# Sequence changes in a minibinder against a phage head-tail joining protein domain

The target was a bacterial phage head-tail joining protein domain-containing protein.

Target sequence: MANILKTGAQWLSDMRIKHISETVTYSRGVITVQVLGTRGVTKFEVADESGMSVYGQIADWIILTADLVLGGILIEPKKGDRIIAQDKTFEVVFLSGDGCWRYSDPHQITMRIHTKEISA

Starting sequence of the 90-residue minibinder: SLTKKNIELLKEFIDFLEKLIKELENDKNKDIQQIKDVKKVRKQVKKILKEGDEDTKELIKALRKMSKGLIDDDVKQLLDGFIELVIEAN

Folding the sequences together gives this model.
């Protein structure tokens, strides 16, 4: 009860679901699940061969950890998985230094999944 | 001016903070600095909502400045999480 970080992380997840989530289809091959997801962004900076900073950003999908169940099995996102949102398809990608995803909170309530939009 | 979505999120946050303060004050091992910081956030968010004149960029900037002024690291993390929620909503 007095753990502000756990209570806060749960409240933030509830607010995403209530106000800014949309139904998306998460797929791995032919197996799919419909879940609520929220769009986010991760910005990154890398140095090129000359030592100059190169900036970019990657599309994130924020999904409740407990919802990511494929074929009855709780799974972790992996490279090549896909998220279909409205008319757009996103593919899970490896972000250097962060992998394909991370927990958004230390209590593992919510996952942040790194993706890129792929052309139709 | 504040968007309808940002007004909704600020109102939700104030409601949450009010409940949180009540819980923290009733904890027998209460953390006085943490309670002070949550009350500070509540007061400043109420002021933002009352004035209502900030656009989304101004709101995010004000919330980040607020976070830098906090002492308790857990309250900073909570506020930073709310800032991310506002960014995601816009």
């Amino acid at each position: 009860m007095a753990n502000i970080l756990k209570t806060g992380a749960q409240w933030l997840s509830d607010m995403r679901i209530k106000h800014i989530s949309e139904t998306v289809t998460y797929s791995r091959g032919v197996i799919t699940v419909q879940v609520l997801g929220t769009r986010g962004v991760t910005k990154f900076e890398v140095a090129d061969e000359s030592g100059m900073s190169v900036y970019g950003q990657i599309a994130d999908w924020i999904i409740l950890t407990a919802d990511l169940v494929l074929g009855g099995i709780l799974i972790e996102p992996k490279k090549g998985d896909r998220i279909i949102a409205q008319d757009k398809t996103f593919e899970v990608v490896f972000l250097s230094g962060d992998g394909c995803w991370r927990y958004s909170d230390p209590h593992q309530i919510t996952m942040r999944i790194h993706t890129k939009e792929i052309s139709a | 001016s504040l968007t309808k979505k940002n007004i909704e999120l600020l109102k939700e946050f104030i409601d949450f903070l009010e409940k949180l303060i009540k819980e923290l004050e009733n904890d027998k091992n209460k953390d006085i600095q943490q309670i002070k910081d949550v009350k500070k956030v509540r007061k400043q968010v109420k002021k933002i909502l009352k004035e209502g004149d900030e656009d989304t960029k101004e709101l995010i900037k004000a919330l980040r400045k607020m976070s830098k002024g906090l002492i308790d690291d857990d309250v900073k993390q909570l506020l930073d999480g709310f800032i991310e929620l506002v960014i995601e909503a816009n």

All structures and outcomes described here came from computational prediction, and none was confirmed by experiment.

## Step 1: proline in place of Lys4, aspartate in place of Asn29

With proline in place of Lys4 in helix 1 and aspartate in place of Asn29 in a loop, the binder roughly matched the parent sequence, the best design so far. Neither original residue had a steady contact with the target. Pro4 gained none and Asp29 only grazed target Met1, which may explain the indifference. Neither change was kept.

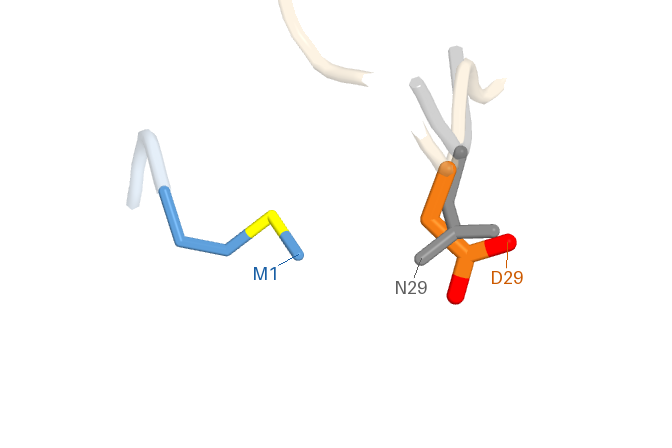
Aspartate (orange) in place of binder Asn29 (gray), with target Met1 in blue. These views use one predicted model apiece and draw its polar contacts as dashes; the description keeps to bonds found in a majority of the models.

## Step 2: glutamate in place of Gln34

Glutamate in place of Gln34, in binder helix 2, made no appreciable difference and was not retained. Both side chains lay against target Ile4, suggesting that their shared shape mattered more there than charge.

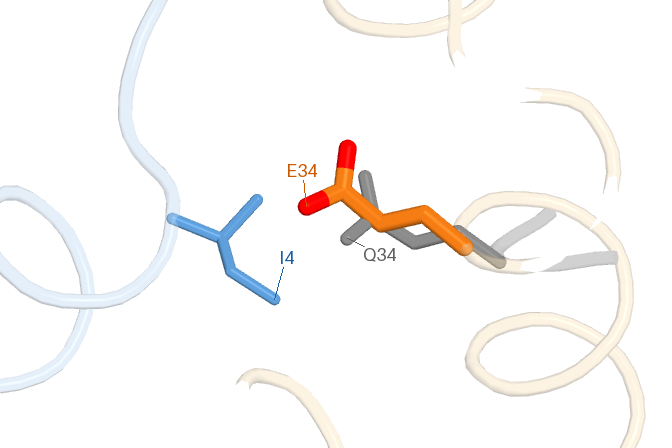
Glutamate in place of binder Gln34, with target Ile4.

## Step 3: leucine in place of Phe16, glutamate in place of Phe82

A binder with leucine in place of Phe16 (helix 1) and glutamate in place of Phe82 (helix 4) underperformed the parent sequence in silico by a wide margin. Phe16 had covered target Thr7, Gly8 and Trp11, of which leucine reached only Trp11. Glu82 still met target Trp11, but set a charged group where an aromatic ring had been. Reduced coverage and the cost of stripping water from a carboxylate were both plausible causes, and the pairing could not separate them. Both changes were discarded.

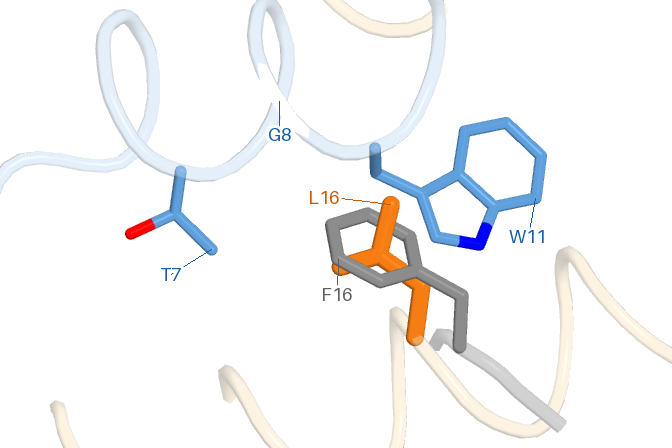
Leucine in place of binder Phe16, with target Thr7, Gly8 and Trp11.

## Step 4: leucine in place of Gln77

Leucine in place of Gln77, in binder helix 4, performed on a par with the parent sequence. Like glutamine, it rested on target Leu5, so the more hydrophobic side chain found no new partner. Elsewhere, binder Phe82 gained contact with target Leu12 and binder Glu88 lost contact with target Thr38. The change was set aside.

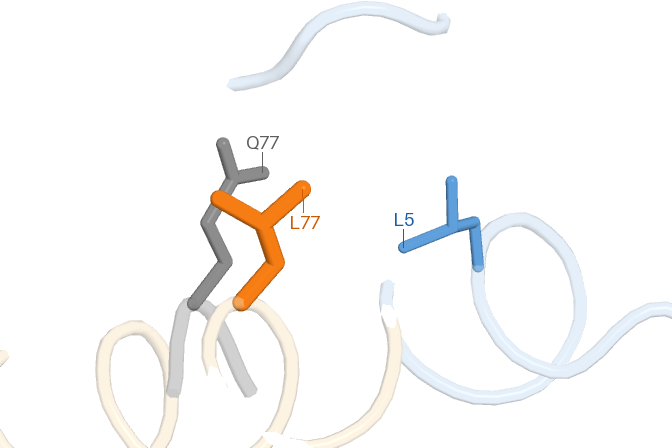
Leucine in place of binder Gln77, with target Leu5.

## Step 5: glutamate in place of Leu9

With glutamate in place of Leu9 in helix 1, the binder markedly underperformed in silico, and the parent sequence stood. Leucine had lain against target His19, whereas glutamate only brushed target Met15. The hydrogen bond from binder Lys5 to the backbone of target His19 disappeared, as did the contacts of binder Leu85 with target Arg16 and binder Glu88 with target Thr38. The position appeared to need a nonpolar side chain, probably because a carboxylate is better accommodated in water than against this surface.

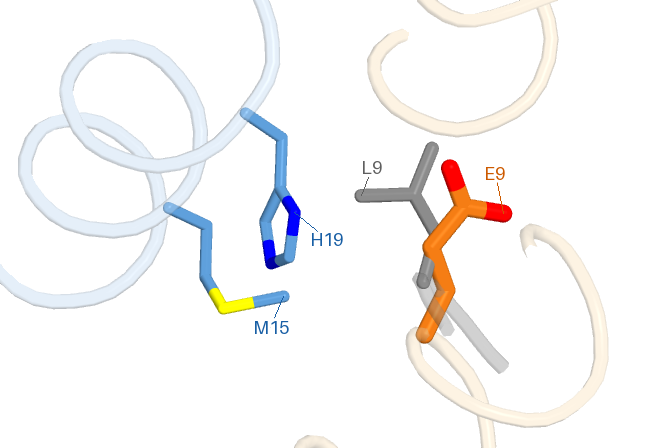
Glutamate in place of binder Leu9, with target Met15 and His19.

## Step 6: valine in place of Leu78

Valine in place of Leu78, in binder helix 4, was essentially neutral and was not adopted. The shorter side chain still reached target Ile4 and Gly8. Binder Glu8 came against target His19, while the Lys5 hydrogen bond to that residue and the Glu88 contact with target Thr38 lapsed. Those losses alone were therefore unlikely to explain step 5.

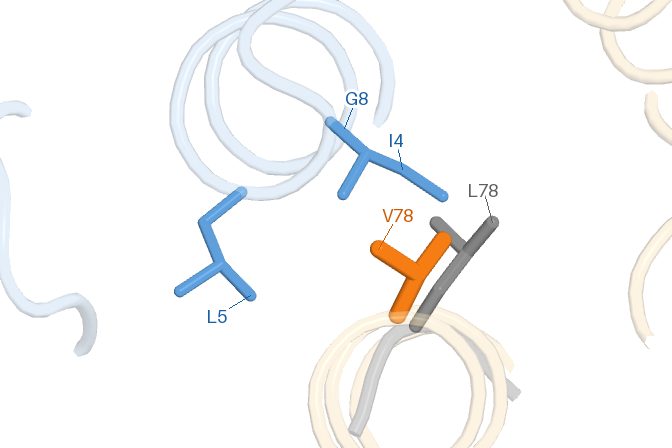
Valine in place of binder Leu78, with target Ile4, Leu5 and Gly8.

## Step 7: lysine in place of Arg42

Little changed with lysine in place of Arg42 in binder helix 2, and the parent sequence was kept. The positive charge was conserved, and neither residue engaged the target consistently. Binder Glu88 again parted from target Thr38 without evident cost.

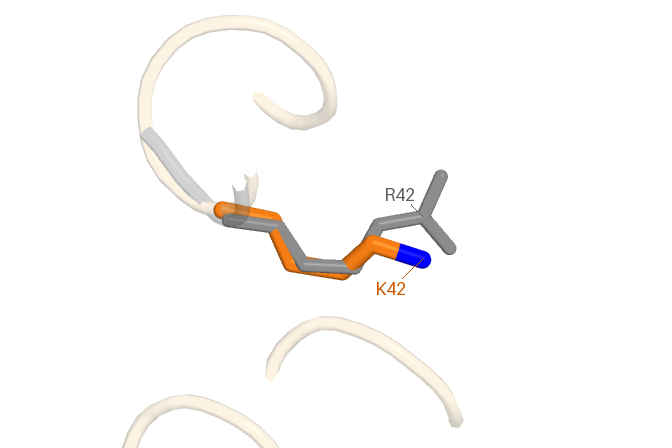
Lysine in place of binder Arg42, with no target residue near enough to be shown.

## Step 8: isoleucine in place of Leu20

Isoleucine in place of Leu20, in helix 1, left the binder about level with the parent sequence. It preserved the contact with target Ile4 and added one with target Thr7, while binder Glu8 met target His19. Either aliphatic isomer seemed to suit the site, but the added contacts brought no clear benefit, and leucine stayed.

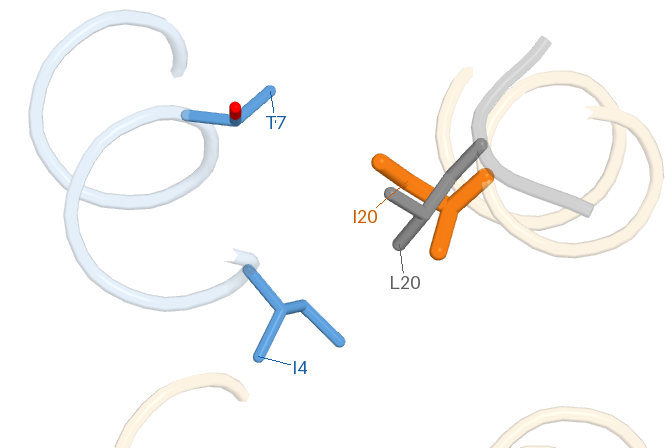
Isoleucine in place of binder Leu20, with target Ile4 and Thr7.

## Step 9: proline in place of Phe13, methionine in place of Leu85

Proline in place of Phe13 (helix 1), combined with methionine in place of Leu85 (helix 4), gave a binder comparable to the parent sequence. Pro13 touched target Trp11, as phenylalanine had. Met85 kept target Met15 and Arg16 but gave up Leu12 and Ile20, while binder Phe82 reached target Leu12 and binder Glu12 settled against target Lys18. Proline usually destabilizes a helix, so the tolerance was surprising and only partly explained by the contacts. Neither change was carried forward.

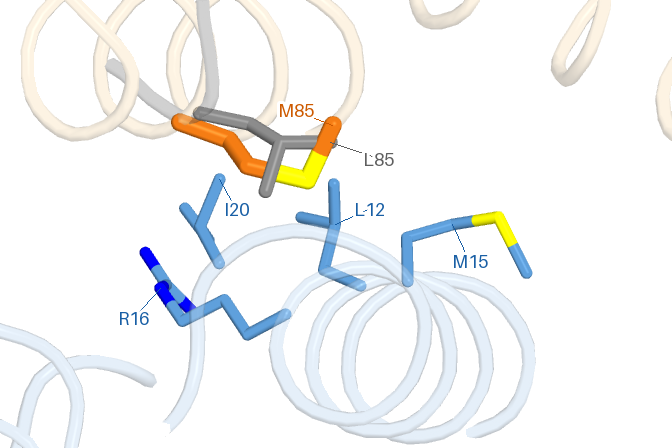
Methionine in place of binder Leu85, with target Leu12, Met15, Arg16 and Ile20.

## Step 10: aspartate in place of Glu23, threonine in place of Val45

The binder with aspartate in place of Glu23 (helix 1) and threonine in place of Val45 (helix 2) fared much like the parent sequence and did not replace it. The shorter acid lost the contact with target Met1, which apparently contributed little. Position 45 had no stable target contact with either side chain.

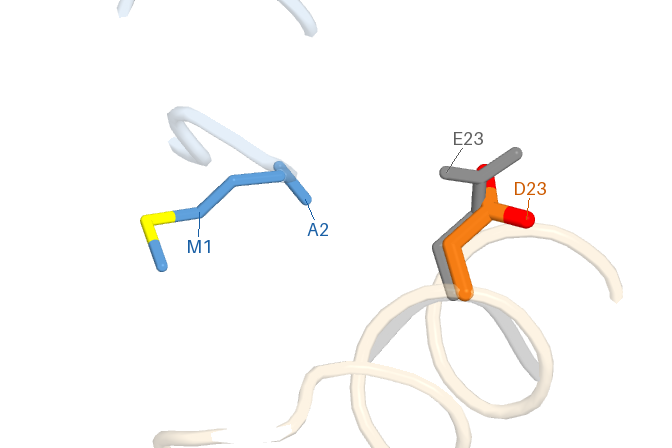
Aspartate in place of binder Glu23, with target Met1 and Ala2.

## Step 11: methionine in place of Gly81

Methionine in place of Gly81, in binder helix 4, outperformed the parent sequence in silico. Glycine, lacking a side chain, had only skimmed target Leu12. Methionine packed against that residue, and the neighboring binder Phe82 now did too. The flexible nonpolar side chain probably filled unused space at the interface, and its greater helix propensity may also have helped. This design became the parent sequence.

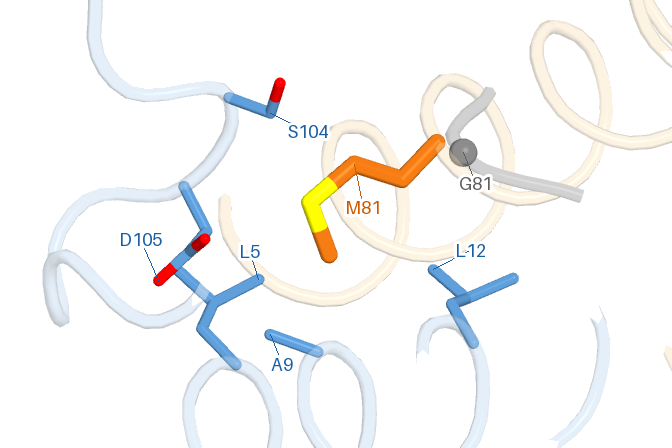
Methionine in place of binder Gly81, with target Leu5, Ala9, Leu12, Ser104 and Asp105.

## Step 12: isoleucine in place of Leu9, leucine in place of Gln77

With isoleucine in place of Leu9 (helix 1) and leucine in place of Gln77 (helix 4), the binder outperformed the Met81 parent sequence in silico. Position 9 shifted from target His19 to Met15, a nonpolar partner suited to isoleucine. Leu77 kept target Leu5 and extended to Pro106, although binder Leu85 lost target Arg16 and Ile20.

Leu77 alone had been neutral in step 4, before Met81 was present, so the gain could have come from Ile9, from Leu77 in its new setting, or from both. Taken with step 5, the result suggested that hydrophobicity at position 9 mattered more than its contact with target His19. Both changes entered the parent sequence.

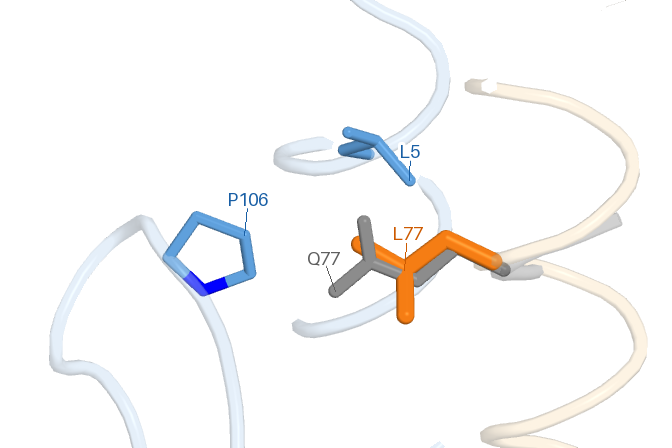
Leucine in place of binder Gln77, with target Leu5 and Pro106.

## Step 13: leucine in place of Phe16, asparagine in place of Leu85

Leucine in place of Phe16 (helix 1), together with asparagine in place of Leu85 (helix 4), produced a binder that underperformed in silico and was dropped. Leu16 kept target Gly8 and Trp11 but exchanged Thr7 for Leu12. Leu85 had rested on target Leu12 and Met15; asparagine instead hydrogen-bonded to the Leu12 backbone and touched Met15 and Ile20.

The surrounding contacts also rearranged. Binder Phe13 and Phe82 both left target Trp11, with Phe13 moving to target Leu12. Binder Ile9 and Glu12 came against target His19, and Glu12 left target Met15. The new hydrogen bond may not have repaid the loss of nonpolar packing. Leu16 also featured in step 3, which cast suspicion on it, but it was never tested alone.

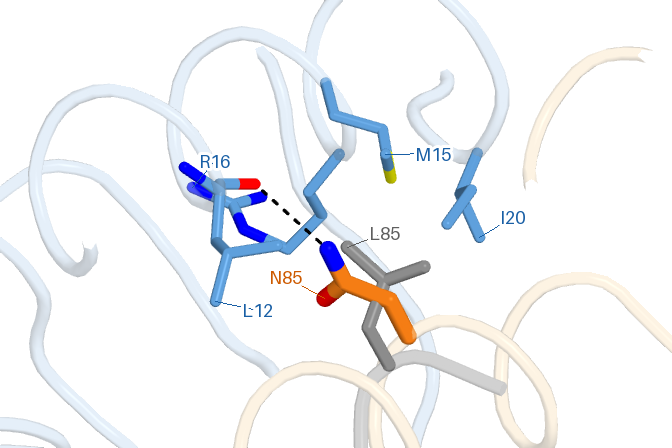
Asparagine in place of binder Leu85, with target Leu12, Met15, Arg16 and Ile20.

## Step 14: aspartate in place of Glu23, arginine in place of Lys61

No clear effect followed from aspartate in place of Glu23 (helix 1) and arginine in place of Lys61 (helix 3). In this background, neither binder position held a lasting target contact before or after, and both changes conserved charge. The parent sequence was retained.

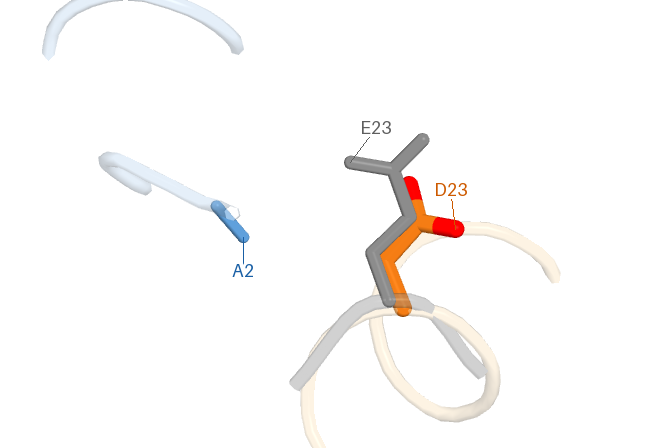
Aspartate in place of binder Glu23, with target Ala2.

## Step 15: glutamate in place of Gln34, arginine in place of Lys61

Glutamate in place of Gln34 (helix 2) with arginine in place of Lys61 (helix 3) roughly equaled the parent sequence. Binder position 34 stayed on target Ile4, and position 61 still had no regular partner on the target. Neither change was kept.

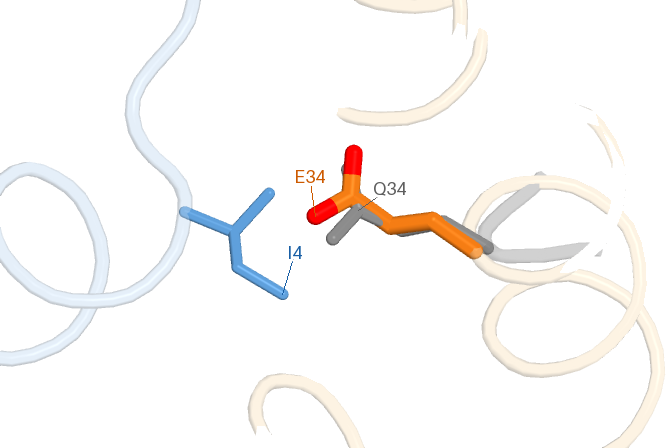
Glutamate in place of binder Gln34, with target Ile4.

## Step 16: valine in place of Ile14, glycine in place of Asp55

With valine in place of Ile14 in helix 1 and glycine in place of Asp55 in a loop, the binder performed about as before. Neither position made persistent contact with the target in either form, consistent with the neutral result. The parent sequence was unchanged.

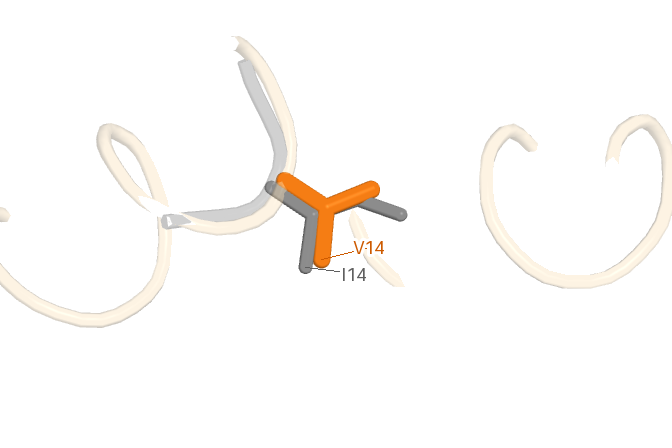
Valine in place of binder Ile14, with no target residue near enough to be shown.

## Step 17: glutamate in place of Gln34

Glutamate in place of Gln34, tested alone in helix 2 of the current parent sequence, was again about neutral and was not adopted. Amide and acid both lay against target Ile4, as in steps 2 and 15.

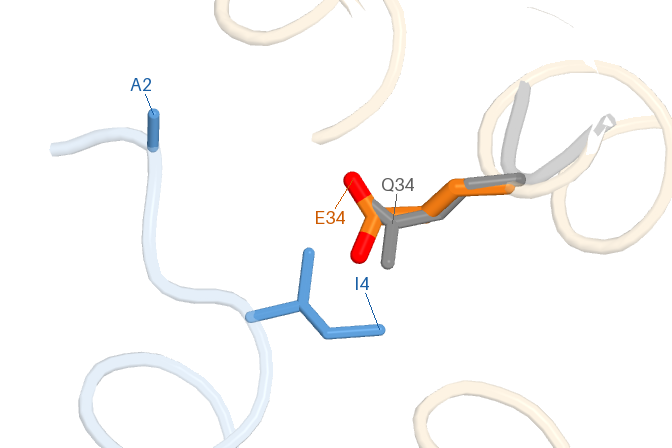
Glutamate in place of binder Gln34, with target Ala2 and Ile4.

## Final design and target preferences

The best design came from step 12 and outperformed the starting sequence in silico, with a confidently predicted interface. It carried isoleucine in place of Leu9, leucine in place of Gln77 and methionine in place of Gly81.

Final sequence: SLTKKNIEILKEFIDFLEKLIKELENDKNKDIQQIKDVKKVRKQVKKILKEGDEDTKELIKALRKMSKGLIDDDVKLLLDMFIELVIEAN

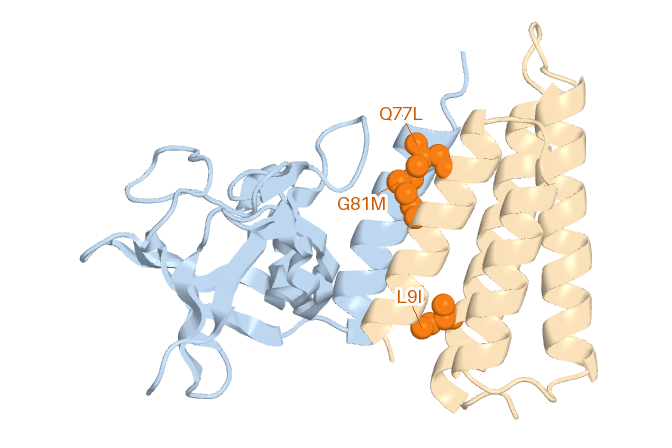
The final complex, with the target in pale blue, the binder in pale orange and the side chains that differ from the start (Ile9, Leu77 and Met81) as orange spheres.

The predictions favored a largely nonpolar face, formed by binder helices 1 and 4, laid along the target's N-terminal helix. Binder Leu20, Leu24 and Val75 gathered around target Ile4; binder Phe13, Phe16 and Phe82 around target Trp11; and binder Leu85 against target Leu12 and Met15. The clearest preference was for methionine over glycine at position 81, facing target Leu12. Aliphatic residues at position 9, facing target Met15, and position 77, facing target Leu5 and Pro106, were favored as a pair.

Acidic binder residues bordered this face, with salt bridges from Glu12 to target Lys18, Glu84 to target Arg112, and Glu88 to target Arg16 and Arg112, although no step tested their importance. Conservative changes at binder positions 20, 34 and 78, and the changes tried outside the interface, made little difference. The predictions strongly disfavored glutamate at position 9. On the weaker evidence of paired changes, they also favored keeping aromatic rings at positions 16 and 82 and avoiding a small polar residue at position 85.